Side-chain recognition between a minibinder and a Streptomyces NTF2 family protein

The binder covers a largely nonpolar surface of a nuclear transport factor 2 family protein from Streptomyces. Phenylalanines and leucines on the target's strands form the floor, bordered by proline-rich loops and a helix bearing charged side chains. The 78-residue binder meets it mainly with helices 3 and 4. All structures and outcomes here are computed, and none has been tested by experiment.

Target sequence: MSDAVLPDWFAHALEGFTAGDMERFVKIYHPDAVHEFPIGPAPAPERLEGREAIGEYLKSVPERGKFDAIDVLSVRDMGSNPQAEGELVIEAQGRGAFHDGTPFETRYVWFVKHQDRQVRNFREYVTLRLSELPD

Starting binder, the first baseline: SPLTKEEIEKILKEFKKAAKSGDEKKIDEFISKILKTSSTPELLDVLLNHIFFKAKNKEEANAQLKVYKKLLKKYQAQ

Structure prediction before any mutation:
């Protein structure tokens, strides 16, 4: 295993997410893709099956707050078989605020299975905290 | 003892109702109930994640966050 560069198609989509263009991010999922939160904080959705359900979830995110940045900390290419899919392990962190201005931080580990520049399985481990204590 | 799923669901229902009411007395009653449990830290995580992942819109999220921040401030002052 070695450090890898984030694929251009994923990086472009991630820029869309932080700019509030959720449709750009949704478009990289295969129609039958799965997005799951195996240990995600309750009551996060545990599993979203299909691009349509994933899109509904992602488009709801701006209703609750706004991301200022998502910084990629590391990318590992786990390899692939010759005919199938690749897998990336990505560490990232997010910064943003709820619409009332309260700042939050997120930290991620993503396991992304991909084929033909499309996500087949997205497994997301995420933590969330307030960046500042309330007055 | 750890909180059961049923207990968490009940608390979330009460949280949403208190936040929607906008009534400071009802909000303070909810906060007092949470602060009296030994599970307050776990419940703080549950409430924050509920706001982030489950609030239906900006208005609901803001109302719930107002209650959450008041609770957190009181918890930290203990």
């Amino acid at each position: 295993m070695s450090d890898a560069v984030l694929p251009d198609w994923f990086a472009h989509a991630l820029e869309g997410f932080t700019a509030g263009d959720m449709e750009r991010f949704v478009k990289i999922y295969h129609p039958d893709a799965v997005h799951e939160f195996p240990i995600g904080p309750a009551p996060a959705p545990e599993r979203l099956e299909g691009r349509e359900a994933i899109g509904e979830y992602l488009k709801s995110v701006p209703e609750r707050g706004k991301f200022d940045a998502i910084d990629v900390l590391s990318v590992r290419d786990m390899g692939s078989n010759p005919q199938a899919e690749g897998e990336l392990v990505i560490e990232a962190q997010g910064r943003g605020a709820f619409h009332d201005g309260t700042p939050f931080e997120t930290r991620y580990v993503w396991f992304v299975k991909h084929q033909d520049r499309q996500v087949r399985n997205f497994r997301e481990y995420v933590t969330l905290r307030l960046s500042e204590l309330p007055d | 003892s750890p909180l059961t799923k049923e207990e968490i669901e009940k608390i979330l229902k009460e949280f949403k109702k208190a936040a929607k009411s906008g009534d400071e007395k009802k909000i303070d009653e909810f906060i007092s109930k949470i602060l009296k449990t030994s599970s307050t830290p776990e419940l703080l995580d549950v409430l924050l994640n509920h706001i982030f992942f489950k609030a239906k819109n900006k208005e609901e999220a803001n109302a719930q966050l107002k209650v959450y921040k008041k609770l957190l401030k009181k918890y930290q002052a203990q």

1. The mutant K58G/L65E ranks far lower. In the baseline's helix 4, K58 shares a backbone hydrogen bond with target E63, and L65 rests on target F98 and T102. The mutant has no reliable pose. Glycine may loosen the helix, and glutamate suits an aromatic neighbor poorly, but their effects cannot be separated.

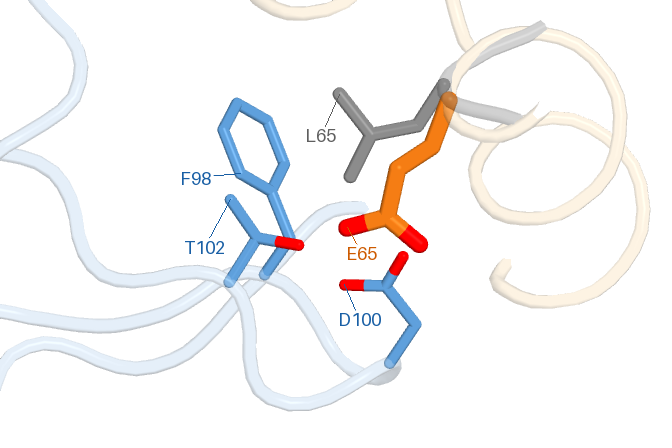
L65E overlaid on the baseline pose near target F98, D100 and T102, with the old side chain gray, the new one orange and target residues blue. Only one of the repeated predictions is pictured each time, with dashes for its possible hydrogen bonds; the text counts only contacts that most of the models share.

2. Combining F52W with Y68V is predicted to be very harmful. F52, on helix 3, sits among target F67, F98, F104 and L128, while Y68, on helix 4, touches target L130. No convincing complex emerges. Tryptophan may be too large for the pocket, or valine too short to reach its partner.

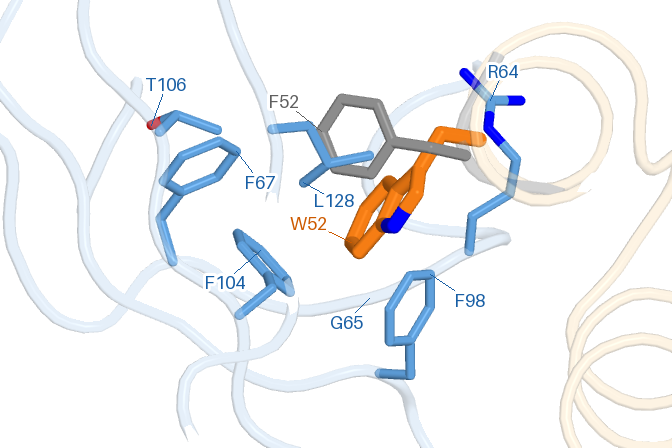
F52W overlaid on the baseline pose among target R64, F67, F98, F104 and L128.

3. With L48N, the design is less likely to bind, by the model. This helix 3 leucine contacts target F98, L128, R129 and L130, whereas asparagine keeps only the leucines. Helix 4 also loses contact with target P134 and D135. A polar amide probably fits this greasy patch poorly.

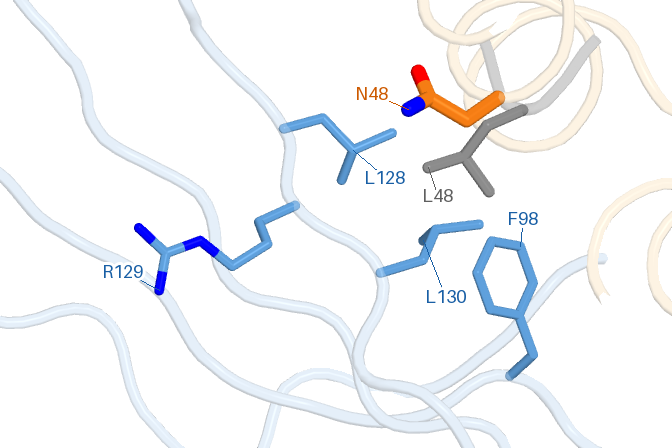
L48N beside target F98, L128, R129 and L130.

4. L48E together with K58L is computed to be strongly unfavorable. The model cannot place the binder with confidence. Charge on the nonpolar patch around target L128 is a plausible cause, though replacing the lysine beside target H99 may also contribute.

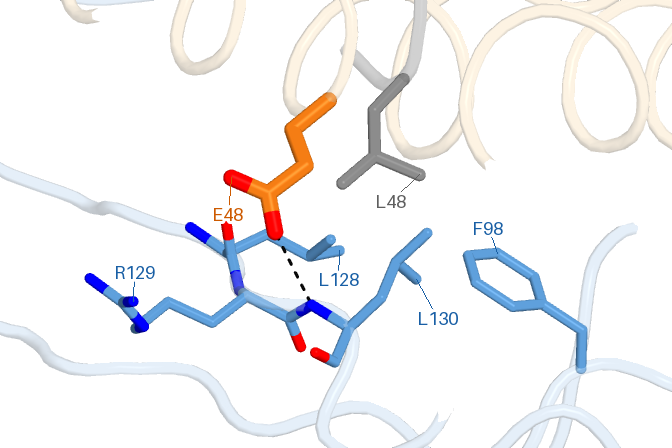
L48E with target F98, L128, R129 and L130.

5. The pair N57S/Q64L ranks higher and becomes the baseline. Binder residue 57, in the loop between helices 3 and 4, only grazes target E63 in either form. Residue 64, on helix 4, has no lasting target contact before or after. These contacts do not explain the gain, which may arise within the binder's own fold.

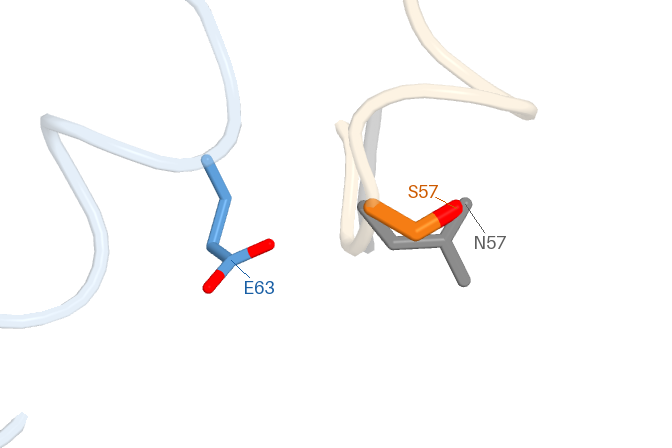
N57S near target E63.

6. L65M is predicted to be helpful and is carried forward. On helix 4, methionine keeps the leucine's contacts with target F98 and D100 but gives up T102. Elsewhere, binder F53 trades target Y57 for V126. A flexible nonpolar chain may settle more comfortably against F98, although the contacts show no clear advantage.

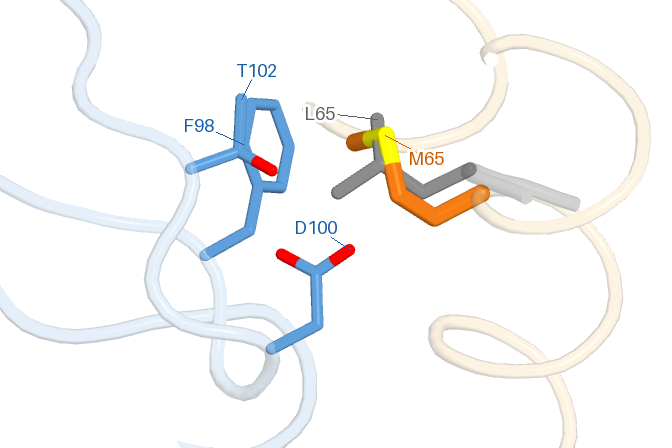
L65M against target F98, D100 and T102.

7. The change K58V ranks lower. Valine still touches target H99, but the backbone hydrogen bond to target E63 disappears, as does the one from binder A55 to target R64. A β-branched side chain early in helix 4 may shift the backbone that makes these bonds.

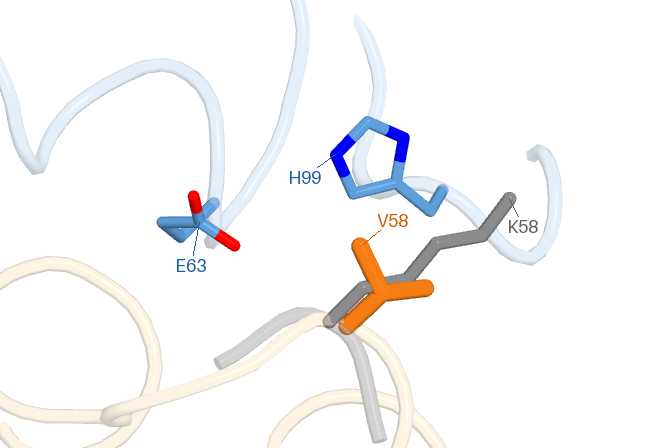
K58V beside target E63 and H99.

8. A mutant carrying L12Q and A55L is much less likely to bind, by the model. In the baseline, L12 on helix 1 leans on target P43, and A55 in the loop lies against target R64. The mutant's placement is uncertain, so lost nonpolar packing and crowding at the loop both remain possible causes.

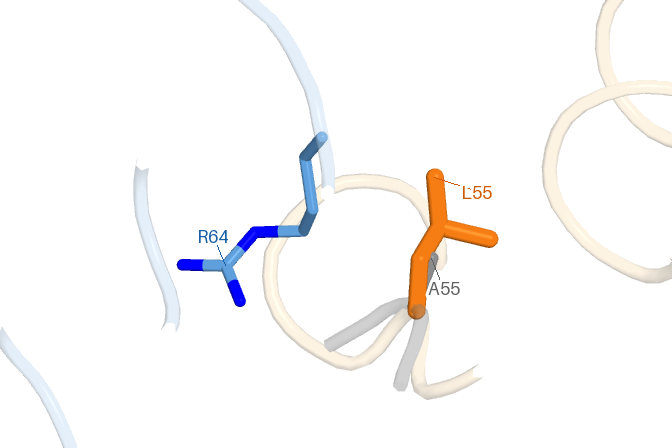
A55L overlaid on the baseline pose next to target R64.

9. L12Y with I51M ranks far lower. Tyrosine loses the leucine's contact with target P43. On helix 3, methionine leaves target F98, which isoleucine covered, and merely brushes R64. The backbone bond from binder K58 to target E63 also goes. Both replacements seem to fit less well, but neither is tested alone.

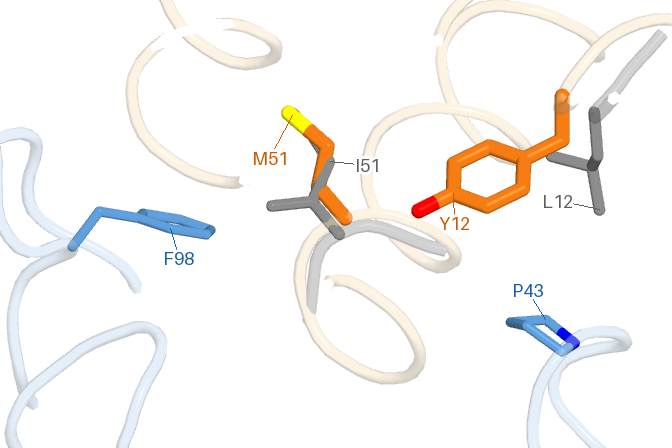
I51M and L12Y with target F98 and P43.

10. On its own, Y68M is predicted to be very harmful. The helix 4 tyrosine makes only slight contact with target L130 in this baseline, and methionine makes no steady contact. Since the K58 bond to target E63 is lost too, the ring may support the binder's shape more than it grips the target.

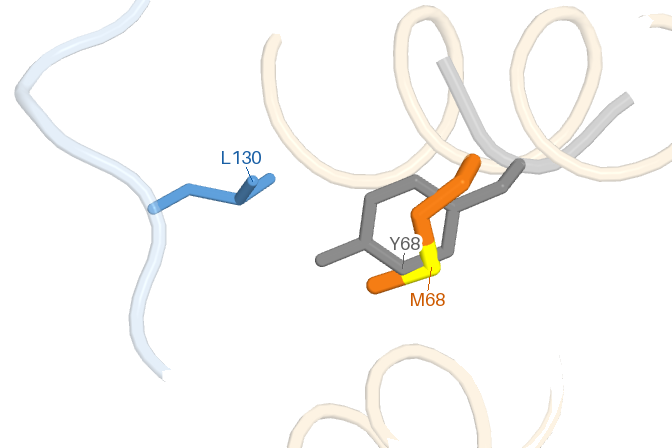
Y68M near target L130.

11. S57T plus A61T is predicted to be harmless, with no real gain, and the baseline stays. Loop residue 57 still just skims target E63. On helix 4, T61 comes closer than alanine, bonding to the backbone of target E63 and resting on R64. Added contacts need not improve a design.

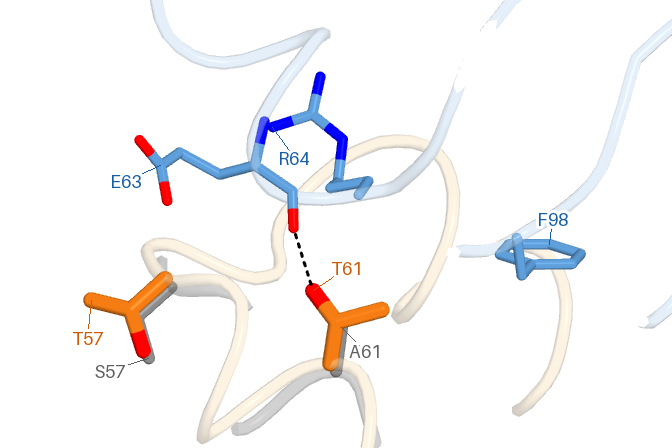
A61T and S57T with target E63, R64 and F98.

12. The helix 3 pair F52M/K54Y is computed to be unfavorable. M52 retains most of the phenylalanine's partners but loses target T106. Y54 lies on target P41, A44 and P45, where lysine touched P43. Methionine may fill the aromatic pocket less well, or tyrosine may sit awkwardly on the loop.

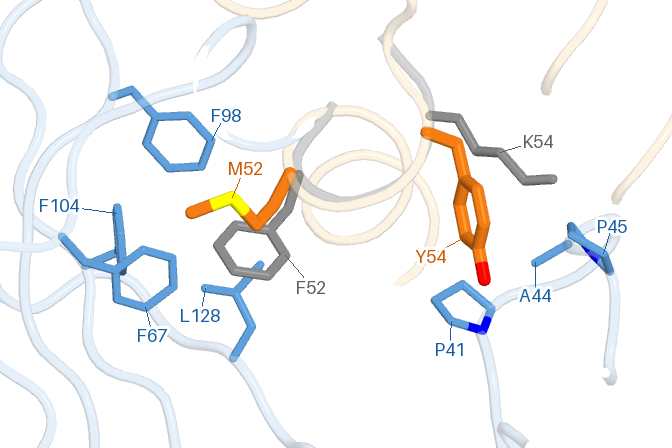
F52M and K54Y with target P41, A44, P45, F67, F98, F104 and L128.

13. With H50F and Q76L, the design ranks about the same, and neither change is kept from this mutant. Residue 50, on helix 3, stays on target P43, and residue 76, at the end of helix 4, stays on target L133. Both contacts appear to tolerate a more hydrophobic side chain.

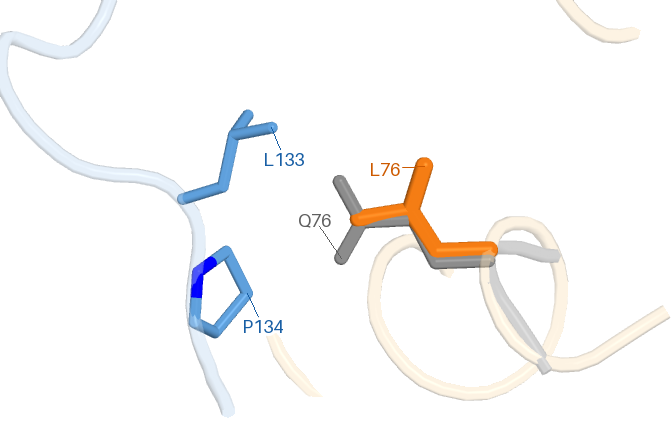
Q76L beside target L133 and P134.

14. H50F paired with K54M is more likely to bind, by the model, and gives the new baseline. F50 keeps the histidine's contact with target P43, while M54 extends the lysine's contact from P43 to A44. Binder F53 gains backbone hydrogen bonds to target Y57 and R64. An uncharged chain plausibly suits the proline-rich loop. The previous mutant suggests that K54M matters more, but does not isolate it.

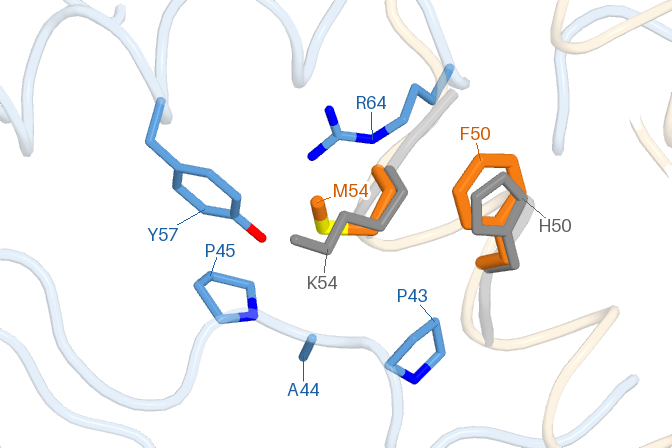
K54M and H50F with target P43, A44, P45, Y57 and R64.

15. The mutant M54Y/Q76Y ranks lower. Y54 adds contact with target P45 and a hydrogen bond to the P43 backbone, and Y76 lies closer to target L133 than glutamine does. However, binder F53 loses target V126 and its bond to Y57, and K58 loses a bond to target E63. The larger rings may displace these neighbors.

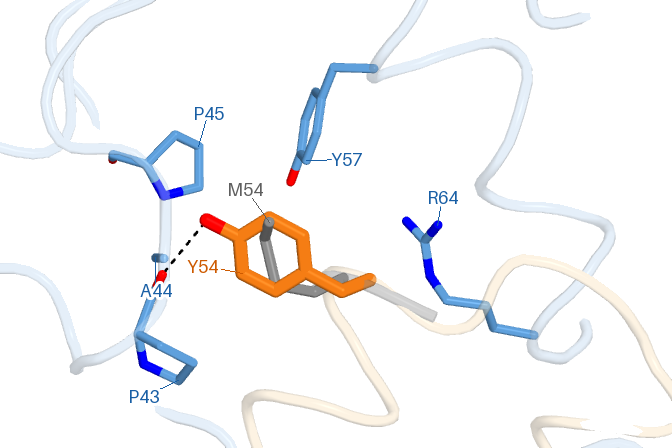
M54Y with target P43, A44, P45, Y57 and R64.

16. A55P with L72M is predicted to be harmful. On helix 4, methionine preserves the leucine's contact with target P134. In the loop, proline touches target Y57 but loses alanine's packing and backbone bond with target R64. Its rigid ring may distort the turn, making it the likelier cause.

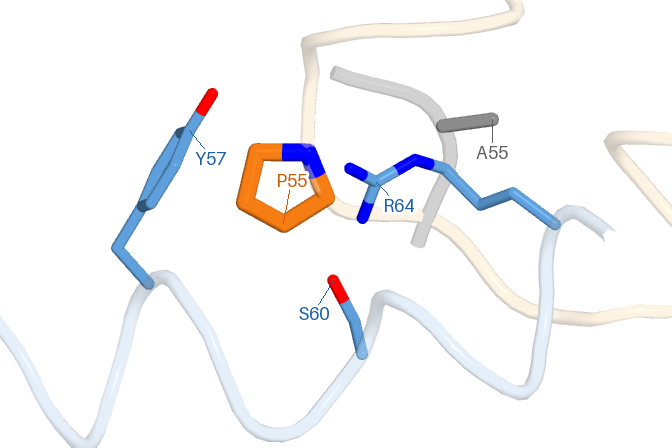
A55P near target Y57, S60 and R64.

The best design is mutant 14, which carries H50F, K54M, N57S, Q64L and L65M. It ranks far higher than the start, and its interface is predicted with confidence.

Final binder: SPLTKEEIEKILKEFKKAAKSGDEKKIDEFISKILKTSSTPELLDVLLNFIFFMAKSKEEANALMKVYKKLLKKYQAQ

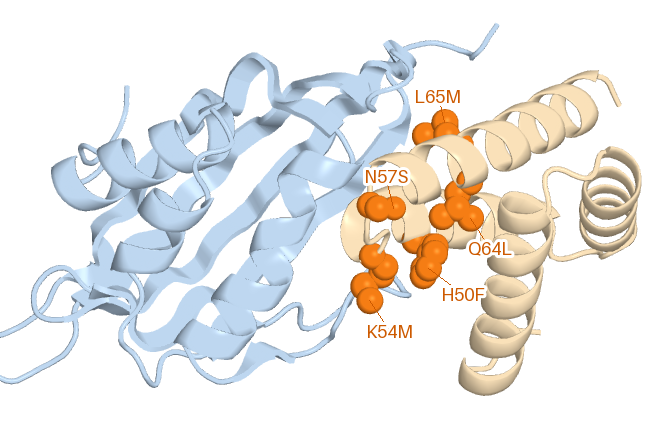
The final complex, with the target pale blue, the binder pale orange and side chains that differ from the start as orange spheres.

The predictions favor a nonpolar center, with binder L48, I51, F52 and M65 gathered around target F98, and F52 reaching F104, T106 and L128. The target loop from P41 to A44 suits hydrophobic cover from binder L12, F50, F53 and M54. At the rim, the favored design bonds to target E63 and R64 through the backbone of residues 52 to 58, and K69 forms a salt bridge with target D100. Alanine at binder position 55, lysine at 58 and tyrosine at 68 are worth keeping.

The clearest changes to avoid, each tested alone, are asparagine at 48, valine at 58 and methionine at 68. Paired changes also caution against negative charge at 48 or 65, tyrosine at 54, and replacing L12, F52 or A55.